# A nanobody against the UPF0147 protein DRN63_01755

The surface that this nanobody covered on the UPF0147 protein DRN63_01755 consisted of two helical stretches and the loop between them. It mixed hydrophobic side chains, including a tryptophan, with glutamates, an arginine and small polar residues.

Target sequence, possibly one domain of the protein: MVEVKELEEAIKNLSQILEDRTVPRNIKEAVERAKNALEDESKELKVRIDAAIHALEEVSNDPNMPIYTRTQIWSIVSLLESI

Starting nanobody: QVQLQESGGGLVQPGGSLRLSCAASGFNFIILLMGWFRQAPGKEREFVAASDSGDGSTNYADSVKGRFTISTDNAKNTVYLQMNSLNSGDTAVYYCAAQVLEIGSSGRRRVRSYWGQGTQVTVSS

Folding the sequences together gives this model.
Amino acid sequence: MVEVKELEEAIKNLSQILEDRTVPRNIKEAVERAKNALEDESKELKVRIDAAIHALEEVSNDPNMPIYTRTQIWSIVSLLESI
Amino acid sequence: QVQLQESGGGLVQPGGSLRLSCAASGFNFIILLMGWFRQAPGKEREFVAASDSGDGSTNYADSVKGRFTISTDNAKNTVYLQMNSLNSGDTAVYYCAAQVLEIGSSGRRRVRSYWGQGTQVTVSS
């Protein structure tokens, strides 16, 4: 059973990070890749989710990521894993 | 693999206090971030607090700022949540969470998130 509500919430939360001027650009680039992966309707939902999580994990080791952004991304990954 | 074990939940009166603990165990990992989420019945899981293991910086949900304090003992891979001035809105299952850097058999490094089983906190009159 696919939970469309959780997917839409994840996309909304990613967009909020993109709008936050305090977030470093390289982090926003990874967030945008994750959002684009979730929005790619040419692929199955599991593929979209796995690609998004991968993009977010690639940036998660960045020492320059502020803790507030790190916890936002962490919450989004948790939401995606629940689908 | 990393395992998280919460403790310290229970029943408490409004205005009371509890201290939650969570210990991480396992092999071939480095803790990057530890923290707490909670989930009340019928609600989405929500972020509560987190601490960065490297620089000690912290982040709190607005609903708990000033009442909850997160702390860590990095030598024991343990995080604590001191919860003061509790009210009925704090009733939830509290989950310990950790973001870790794992080193695979090939030497490849990967960031993974782990969750505990949860500990119930109930605030009742």

Residues are numbered sequentially along each chain, without an antibody numbering scheme. All structures were predicted, and every verdict on binding came from a computed assessment of the interface rather than from measurement.

In the starting model, target W74 was surrounded by binder L33 from CDR1, framework F37, and A97, Q99 and S113 from CDR3. Elsewhere, CDR2 met target I67, Y68 and T71, and CDR3 reached target E57, S60 and N61. Each candidate was made from the running best and compared with it.

## A98G

Binder A98, in CDR3, only grazed target W74. Its replacement by glycine made no appreciable difference to the calculation, and the starting design remained the running best. G98 was equally peripheral, suggesting that the methyl group had contributed little.

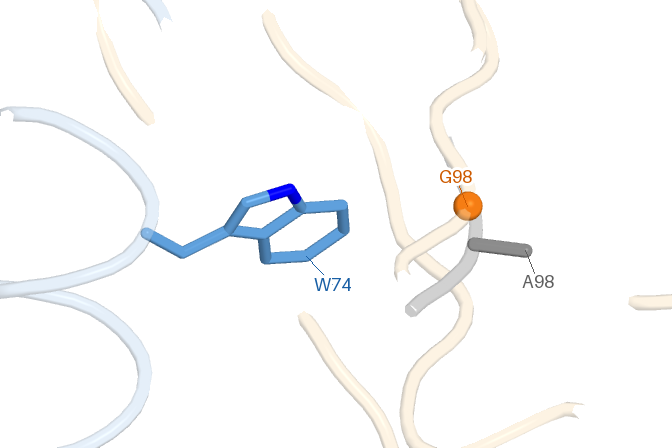
A98G is shown beside target W74, with the old side chain gray, the new one orange and target residues blue. In every panel, a dashed line is a polar contact in that particular model; the text counts only contacts that most of the models share.

## S53A and G104L

Neither binder S53 in CDR2 nor G104 in CDR3 had a consistent contact with the target. The calculation was indifferent to the pair, and neither was kept. The new residues also made no lasting contact, so the added hydrophobicity apparently had nothing to work against.

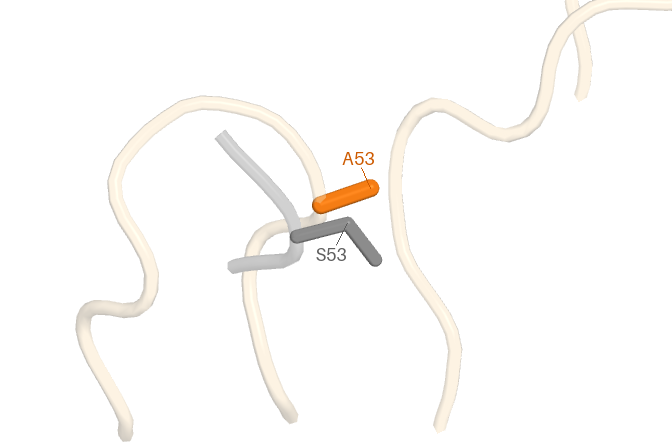
S53A is shown with no target residue near enough to draw.

## L33M

Binder L33 rested against target I67, R70 and W74. With methionine there, the candidate came out about level and was not retained. The flexible side chain kept all three partners and added target T71, an extra contact that brought no evident benefit.

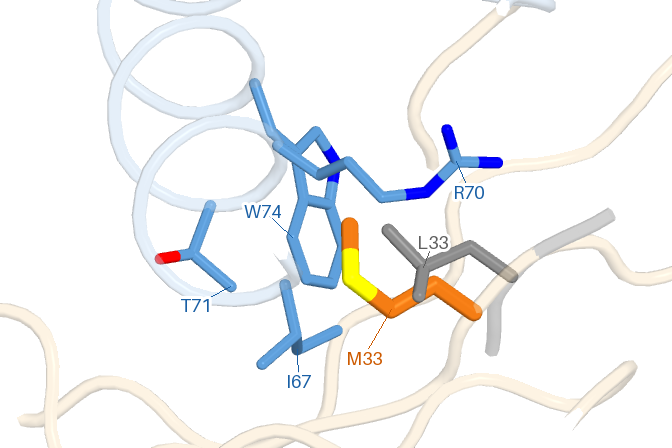
L33M is shown among target I67, R70, T71 and W74.

## Q99L and S113T

In CDR3, binder Q99 lay against target W74, and S113 hydrogen-bonded to it. The calculation favored this candidate, which became the running best.

L99 still lay against the tryptophan. T113 kept the hydrogen bond, added packing on the ring, and bonded to target E57 through both side chain and backbone, while binder N59 lost touch with target Y68. More nonpolar surface around the indole, with the hydroxyl preserved, probably helped, although the two contributions could not be separated here.

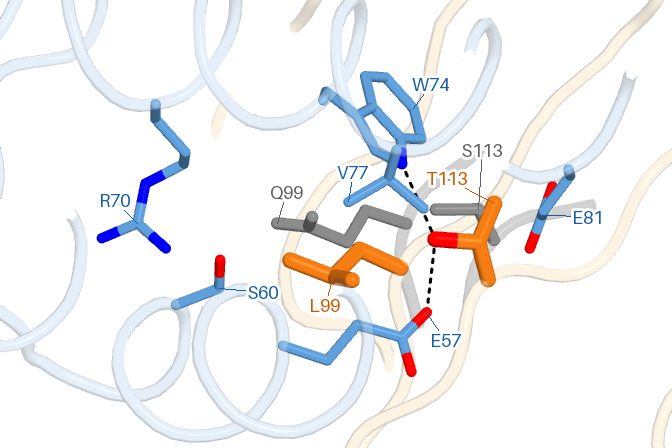
Q99L and S113T are shown with target E57, W74 and neighboring residues.

## L33V, N59F, V111D and T113S

Binder L33 now touched target R70 and W74, while N59 in CDR2 touched target I67 and hydrogen-bonded to T71. In CDR3, V111 met target E57 and N61, and T113 engaged E57 and W74. The combination was strongly disfavored and was discarded.

No reliable binding arrangement emerged. Placing aspartate near target E57 may have caused repulsion, but any of the replacements could have contributed.

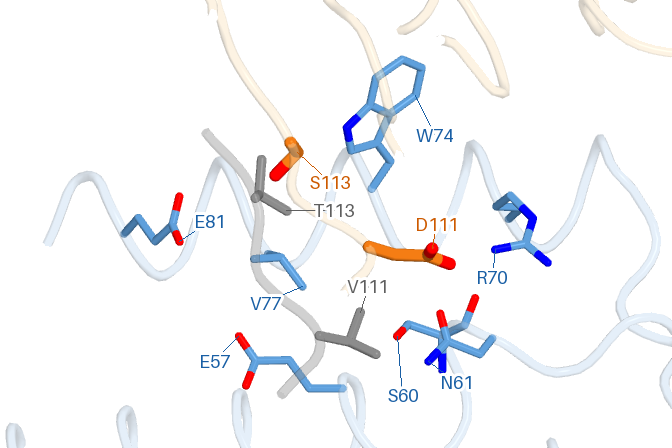
T113S and V111D are shown with target residues including E57, N61 and W74.

## L33I

This candidate exchanged binder L33, which lay on target R70 and W74, for its isomer. The calculation disfavored it, so leucine stayed.

I33 kept both partners. However, binder D52 lost its salt bridge to target R70 and V111 lost contact with target E57, while N59 regained target Y68. Branching closer to the backbone may have unsettled neighboring contacts in this setting.

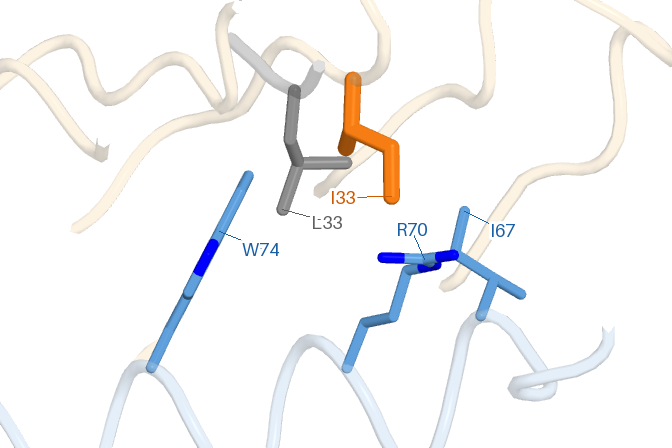
L33I is shown with target I67, R70 and W74.

## V111L

Binder V111 sat against target E57 and N61. Lengthening it to leucine was strongly favored by the calculation and gave a new running best.

L111 lay on target E57 and S60. Binder L32 also reached S60, and T113 now hydrogen-bonded to target E81 through its side chain and backbone. The longer hydrophobic residue probably fitted the helical surface better and seated CDR3 differently, with effects beyond its own contacts.

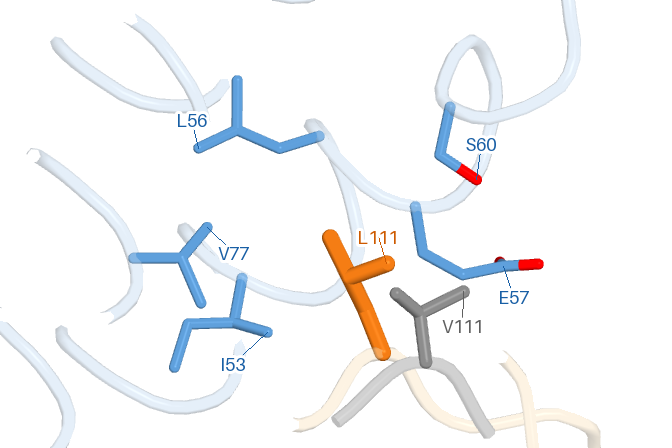
V111L is shown with target I53, L56, E57, S60 and V77, the old binder laid onto the new pose.

## A98G with L111 present

Binder A98 still had only a glancing contact with target W74. Glycine again left the assessment essentially unchanged and was not adopted. It too merely skirted the ring, consistent with a minor role for this side chain.

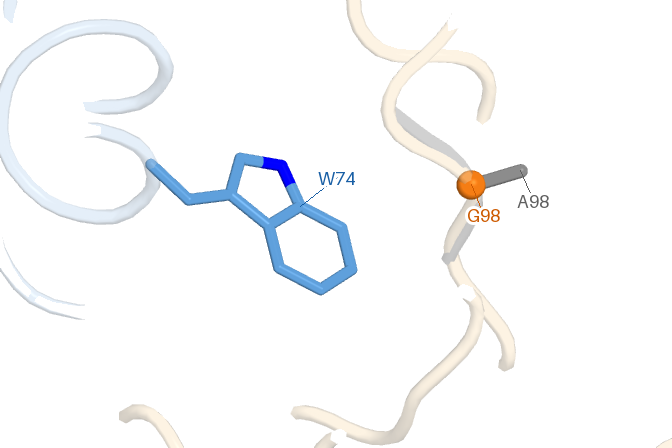
A98G is shown next to target W74.

## L33I and A98G

These replacements involved binder L33, against target R70 and W74, and A98, at the fringe of W74. Together they were heavily disfavored, and the running best stood.

Their direct contacts persisted. Binder N59 gained packing on target T71, while framework W115 lost target S78. Since A98G alone had been neutral, isoleucine was the likelier cause, though the contacts did not account for so large a decline.

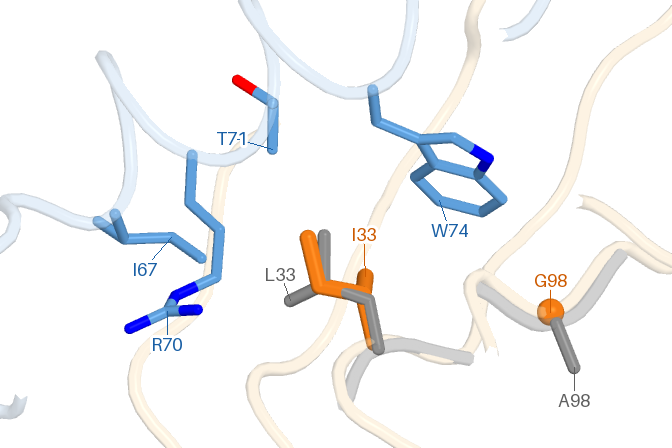
L33I and A98G are shown with target I67, R70, T71 and W74.

## T58D and T113N

Binder T58 in CDR2 scarcely reached target I67, whereas T113 packed against target W74 and hydrogen-bonded to both W74 and E81. The calculation strongly disfavored the pair, and it was dropped.

The complex could not be modelled with confidence. Asparagine may have been unable to reproduce threonine's compact pairing of hydroxyl and methyl, but the new charge at position 58 could also have mattered.

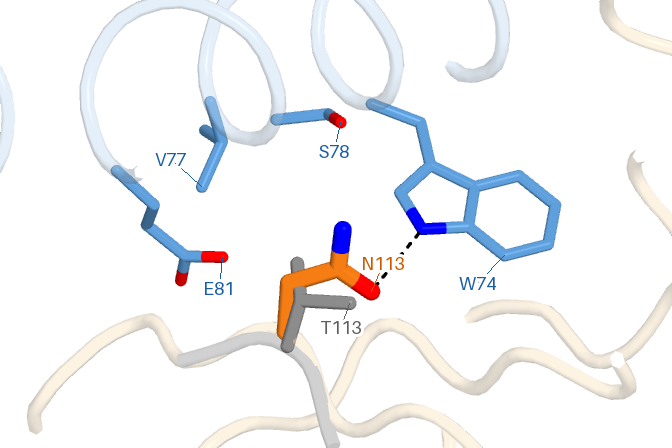
T113N is shown with target W74, V77, S78 and E81.

## L33I with L111 present

Binder L33, still against target R70 and W74, was changed on its own. This candidate was disfavored by a wide margin and set aside.

I33 retained both contacts, binder D52 gained target I67, and the L111 backbone bonded to target E57. These additions did not explain the outcome, but the result showed that A98G had not been needed for the earlier decline.

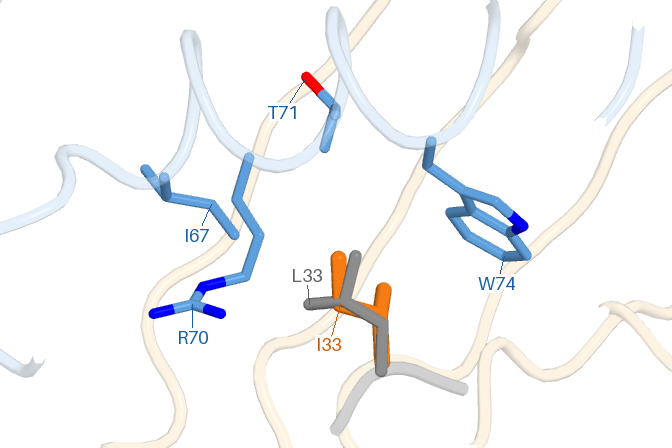
L33I is shown among target I67, R70, T71 and W74.

## L33V, G35L, D52N and L99I

Binder L33 and L99 both lay against target W74, with L33 also on R70. G35 in CDR1 grazed W74, and D52 in CDR2 formed a salt bridge with target R70. The calculation strongly disfavored this set, and none of it was carried forward.

The model offered no dependable placement. Crowding near the tryptophan and loss of the charge pair were both plausible causes, neither tested alone.

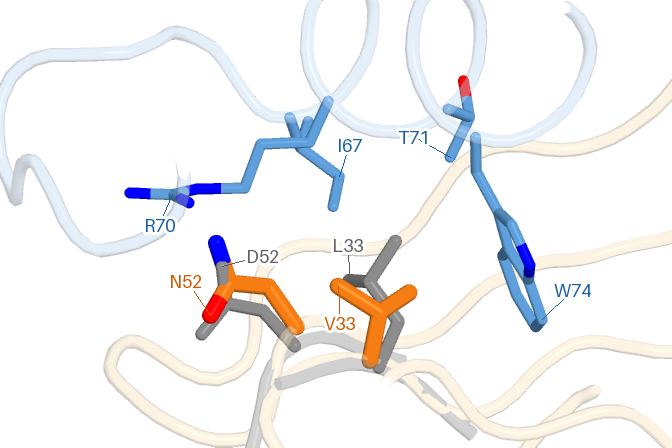
L33V and D52N are shown with target I67, R70, T71 and W74, the variant laid onto the earlier design's pose.

## L33I, D52R, L101E and L111V

Binder L33 and D52 both engaged target R70, with L33 also on W74. In CDR3, L101 brushed target E57, S60 and N61, and L111 lay on E57 and S60. The candidate was heavily disfavored, leaving the running best unchanged.

I33 kept its partners. R52 touched target I67 and bonded to the M65 backbone, but brought a positive charge close to R70. E101 bonded to target N61, and V111 lay on S60 and N61. The contacts of binder L32 with target S60 and of T113 with target E81 vanished. Repulsion and the reversal of V111L probably both counted.

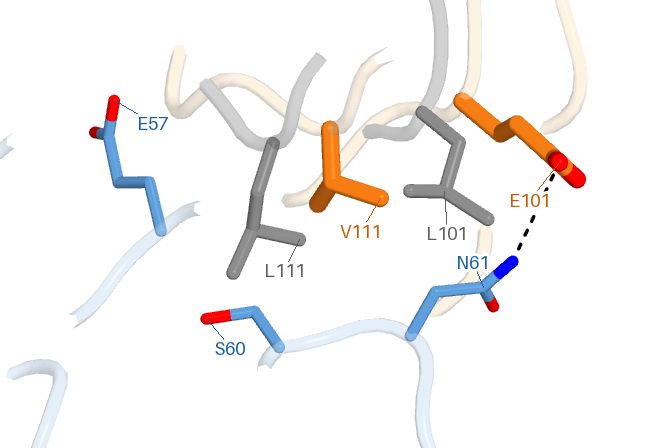
L111V and L101E are shown with target E57, S60 and N61, the old binder laid onto the new pose.

## L111N

Binder L111, against target E57 and S60, became a polar residue of similar size. The calculation came down strongly against it, and leucine was retained.

N111 hydrogen-bonded to target S60 and N61, and binder F37 gained target S75. As with valine, however, L32 lost target S60 and T113 lost target E81. Leucine's nonpolar shape apparently supported an arrangement that new hydrogen bonds could not replace.

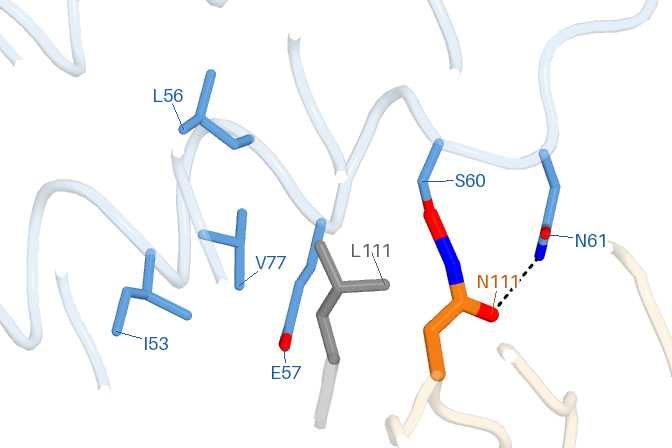
L111N is shown with target residues including L56, E57, S60 and N61.

## T113S

Binder T113 touched and hydrogen-bonded to target W74 while also bonding to E81. Removing its methyl group was strongly disfavored, so threonine stayed.

S113 kept the bonds to E81 but lost both interactions with W74. New contacts from binder L33 to target T71, and from L111 to target E57 and V77, did not compensate. The methyl probably both covered the ring and oriented the hydroxyl.

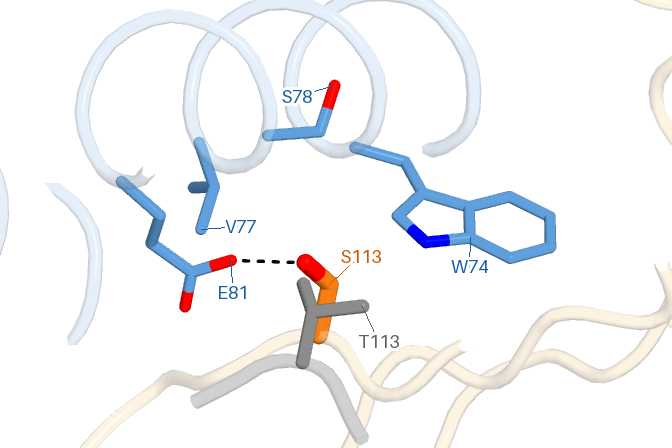
T113S is shown with target W74, V77, S78 and E81.

## L33I, L99F, L111I and T113S

Binder L33, L99 and T113 all lay against target W74, with L33 also on R70 and T113 bonded to E81. L111 covered target E57 and S60. The calculation disfavored the combination by a large margin, and it was abandoned.

No trustworthy pose was obtained. L33I and T113S had each been costly alone, so little could be inferred about the other two replacements.

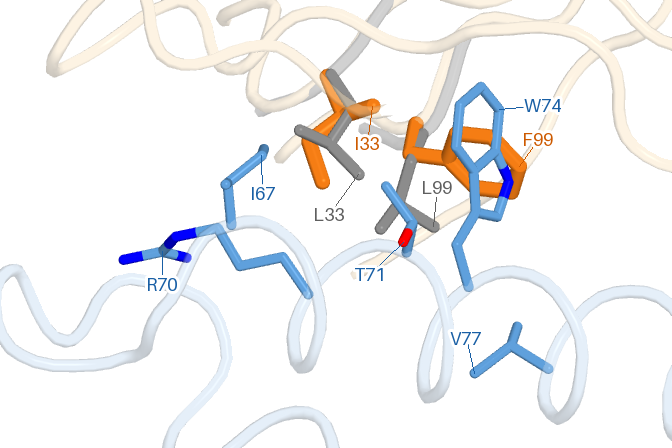
L33I and L99F are shown with target I67, R70, T71, W74 and V77, the variant laid onto the earlier design's pose.

## G35P

Binder G35 made only marginal contact with target W74. Proline there was strongly disfavored and was not kept.

P35 remained marginal, but binder L33 and A50 lost W74, and N59 lost its hydrogen bond to target T71. Several contacts appeared, including a bond from the binder A98 backbone to W74. Proline restricts the backbone and lacks an amide hydrogen, so it may have distorted the surface that received the tryptophan.

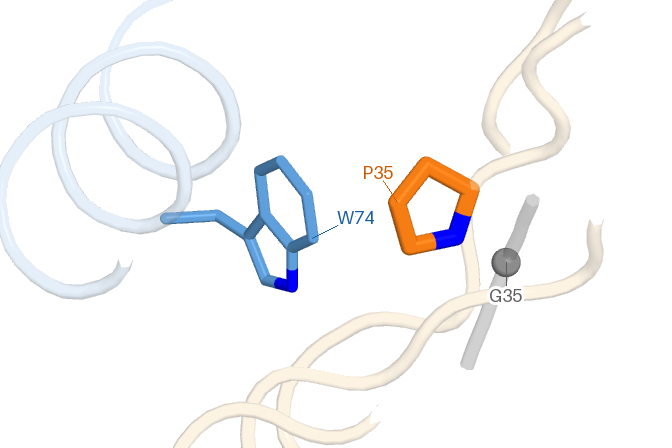
G35P is shown beside target W74.

## L33I, G54V, A98G and G104L

Binder L33 lay on target R70 and W74, and A98 skirted W74. Neither G54 in CDR2 nor G104 had a persistent target contact. This candidate was favored by the calculation and became the running best.

I33 added target T71, while G98 and L104 remained peripheral. V54 packed against target R70, as did binder D52, and binder D55 formed another salt bridge to that arginine. The binder T58 backbone bonded to target Y68. Binder F47 and N59 lost interactions with target T71, and A50 lost target W74. A CDR2 gathered around R70 may have offset or accommodated the previously costly isoleucine, but G54V was never tested alone.

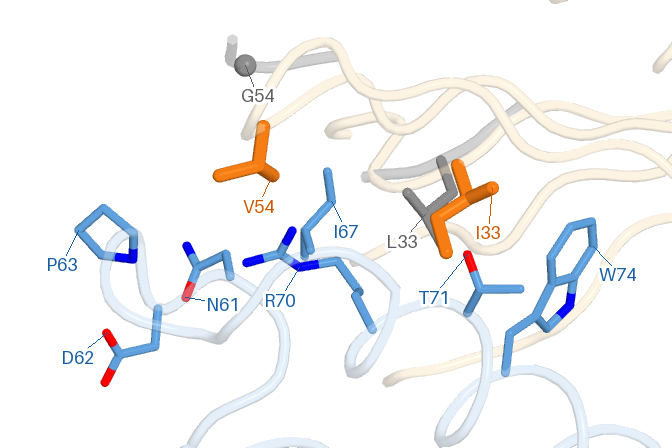
L33I and G54V are shown with target residues including I67, R70, T71 and W74.

## The resulting design

The overall best carried L33I, G54V, A98G, Q99L, G104L, V111L and S113T. Its interface was predicted with confidence, and the calculation strongly favored it over the starting nanobody.

Final sequence: QVQLQESGGGLVQPGGSLRLSCAASGFNFIILIMGWFRQAPGKEREFVAASDSVDGSTNYADSVKGRFTISTDNAKNTVYLQMNSLNSGDTAVYYCAGLVLEILSSGRRRLRTYWGQGTQVTVSS

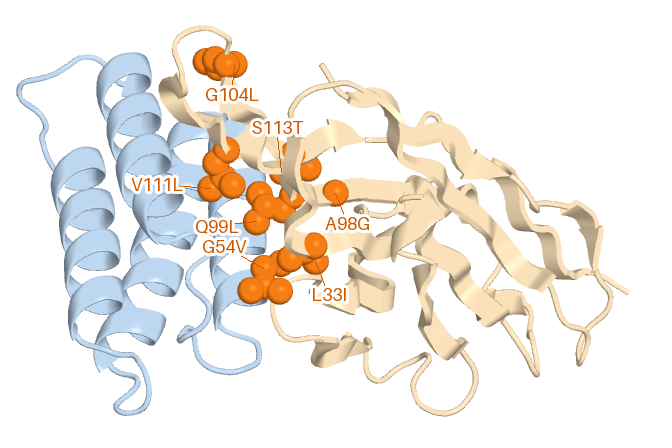
The final complex is shown with the target pale blue, the binder pale orange and side chains differing from the start as orange spheres.

## What this target wanted from a binder

The predictions favored a largely nonpolar enclosure for target W74, supplied by binder I33, F37, A97, L99 and T113. Threonine suited position 113, where it both packed against W74 and hydrogen-bonded to W74 and E81. Leucine suited position 111, against target L56, E57 and S60, better than valine or asparagine. Nearby, binder R109 paired with target E57.

Around target R70, the favored model combined acidic binder residues at 52 and 55 with valine at 54, although their separate contributions were unresolved. Position 33 depended on context: methionine matched leucine in the starting design, while isoleucine appeared in a favored candidate only alongside G54V, A98G and G104L.

The predictions argued against proline at binder position 35, serine at 113 and isoleucine at 33 on its own. With less certainty, they also discouraged placing like charges beside target R70 or E57.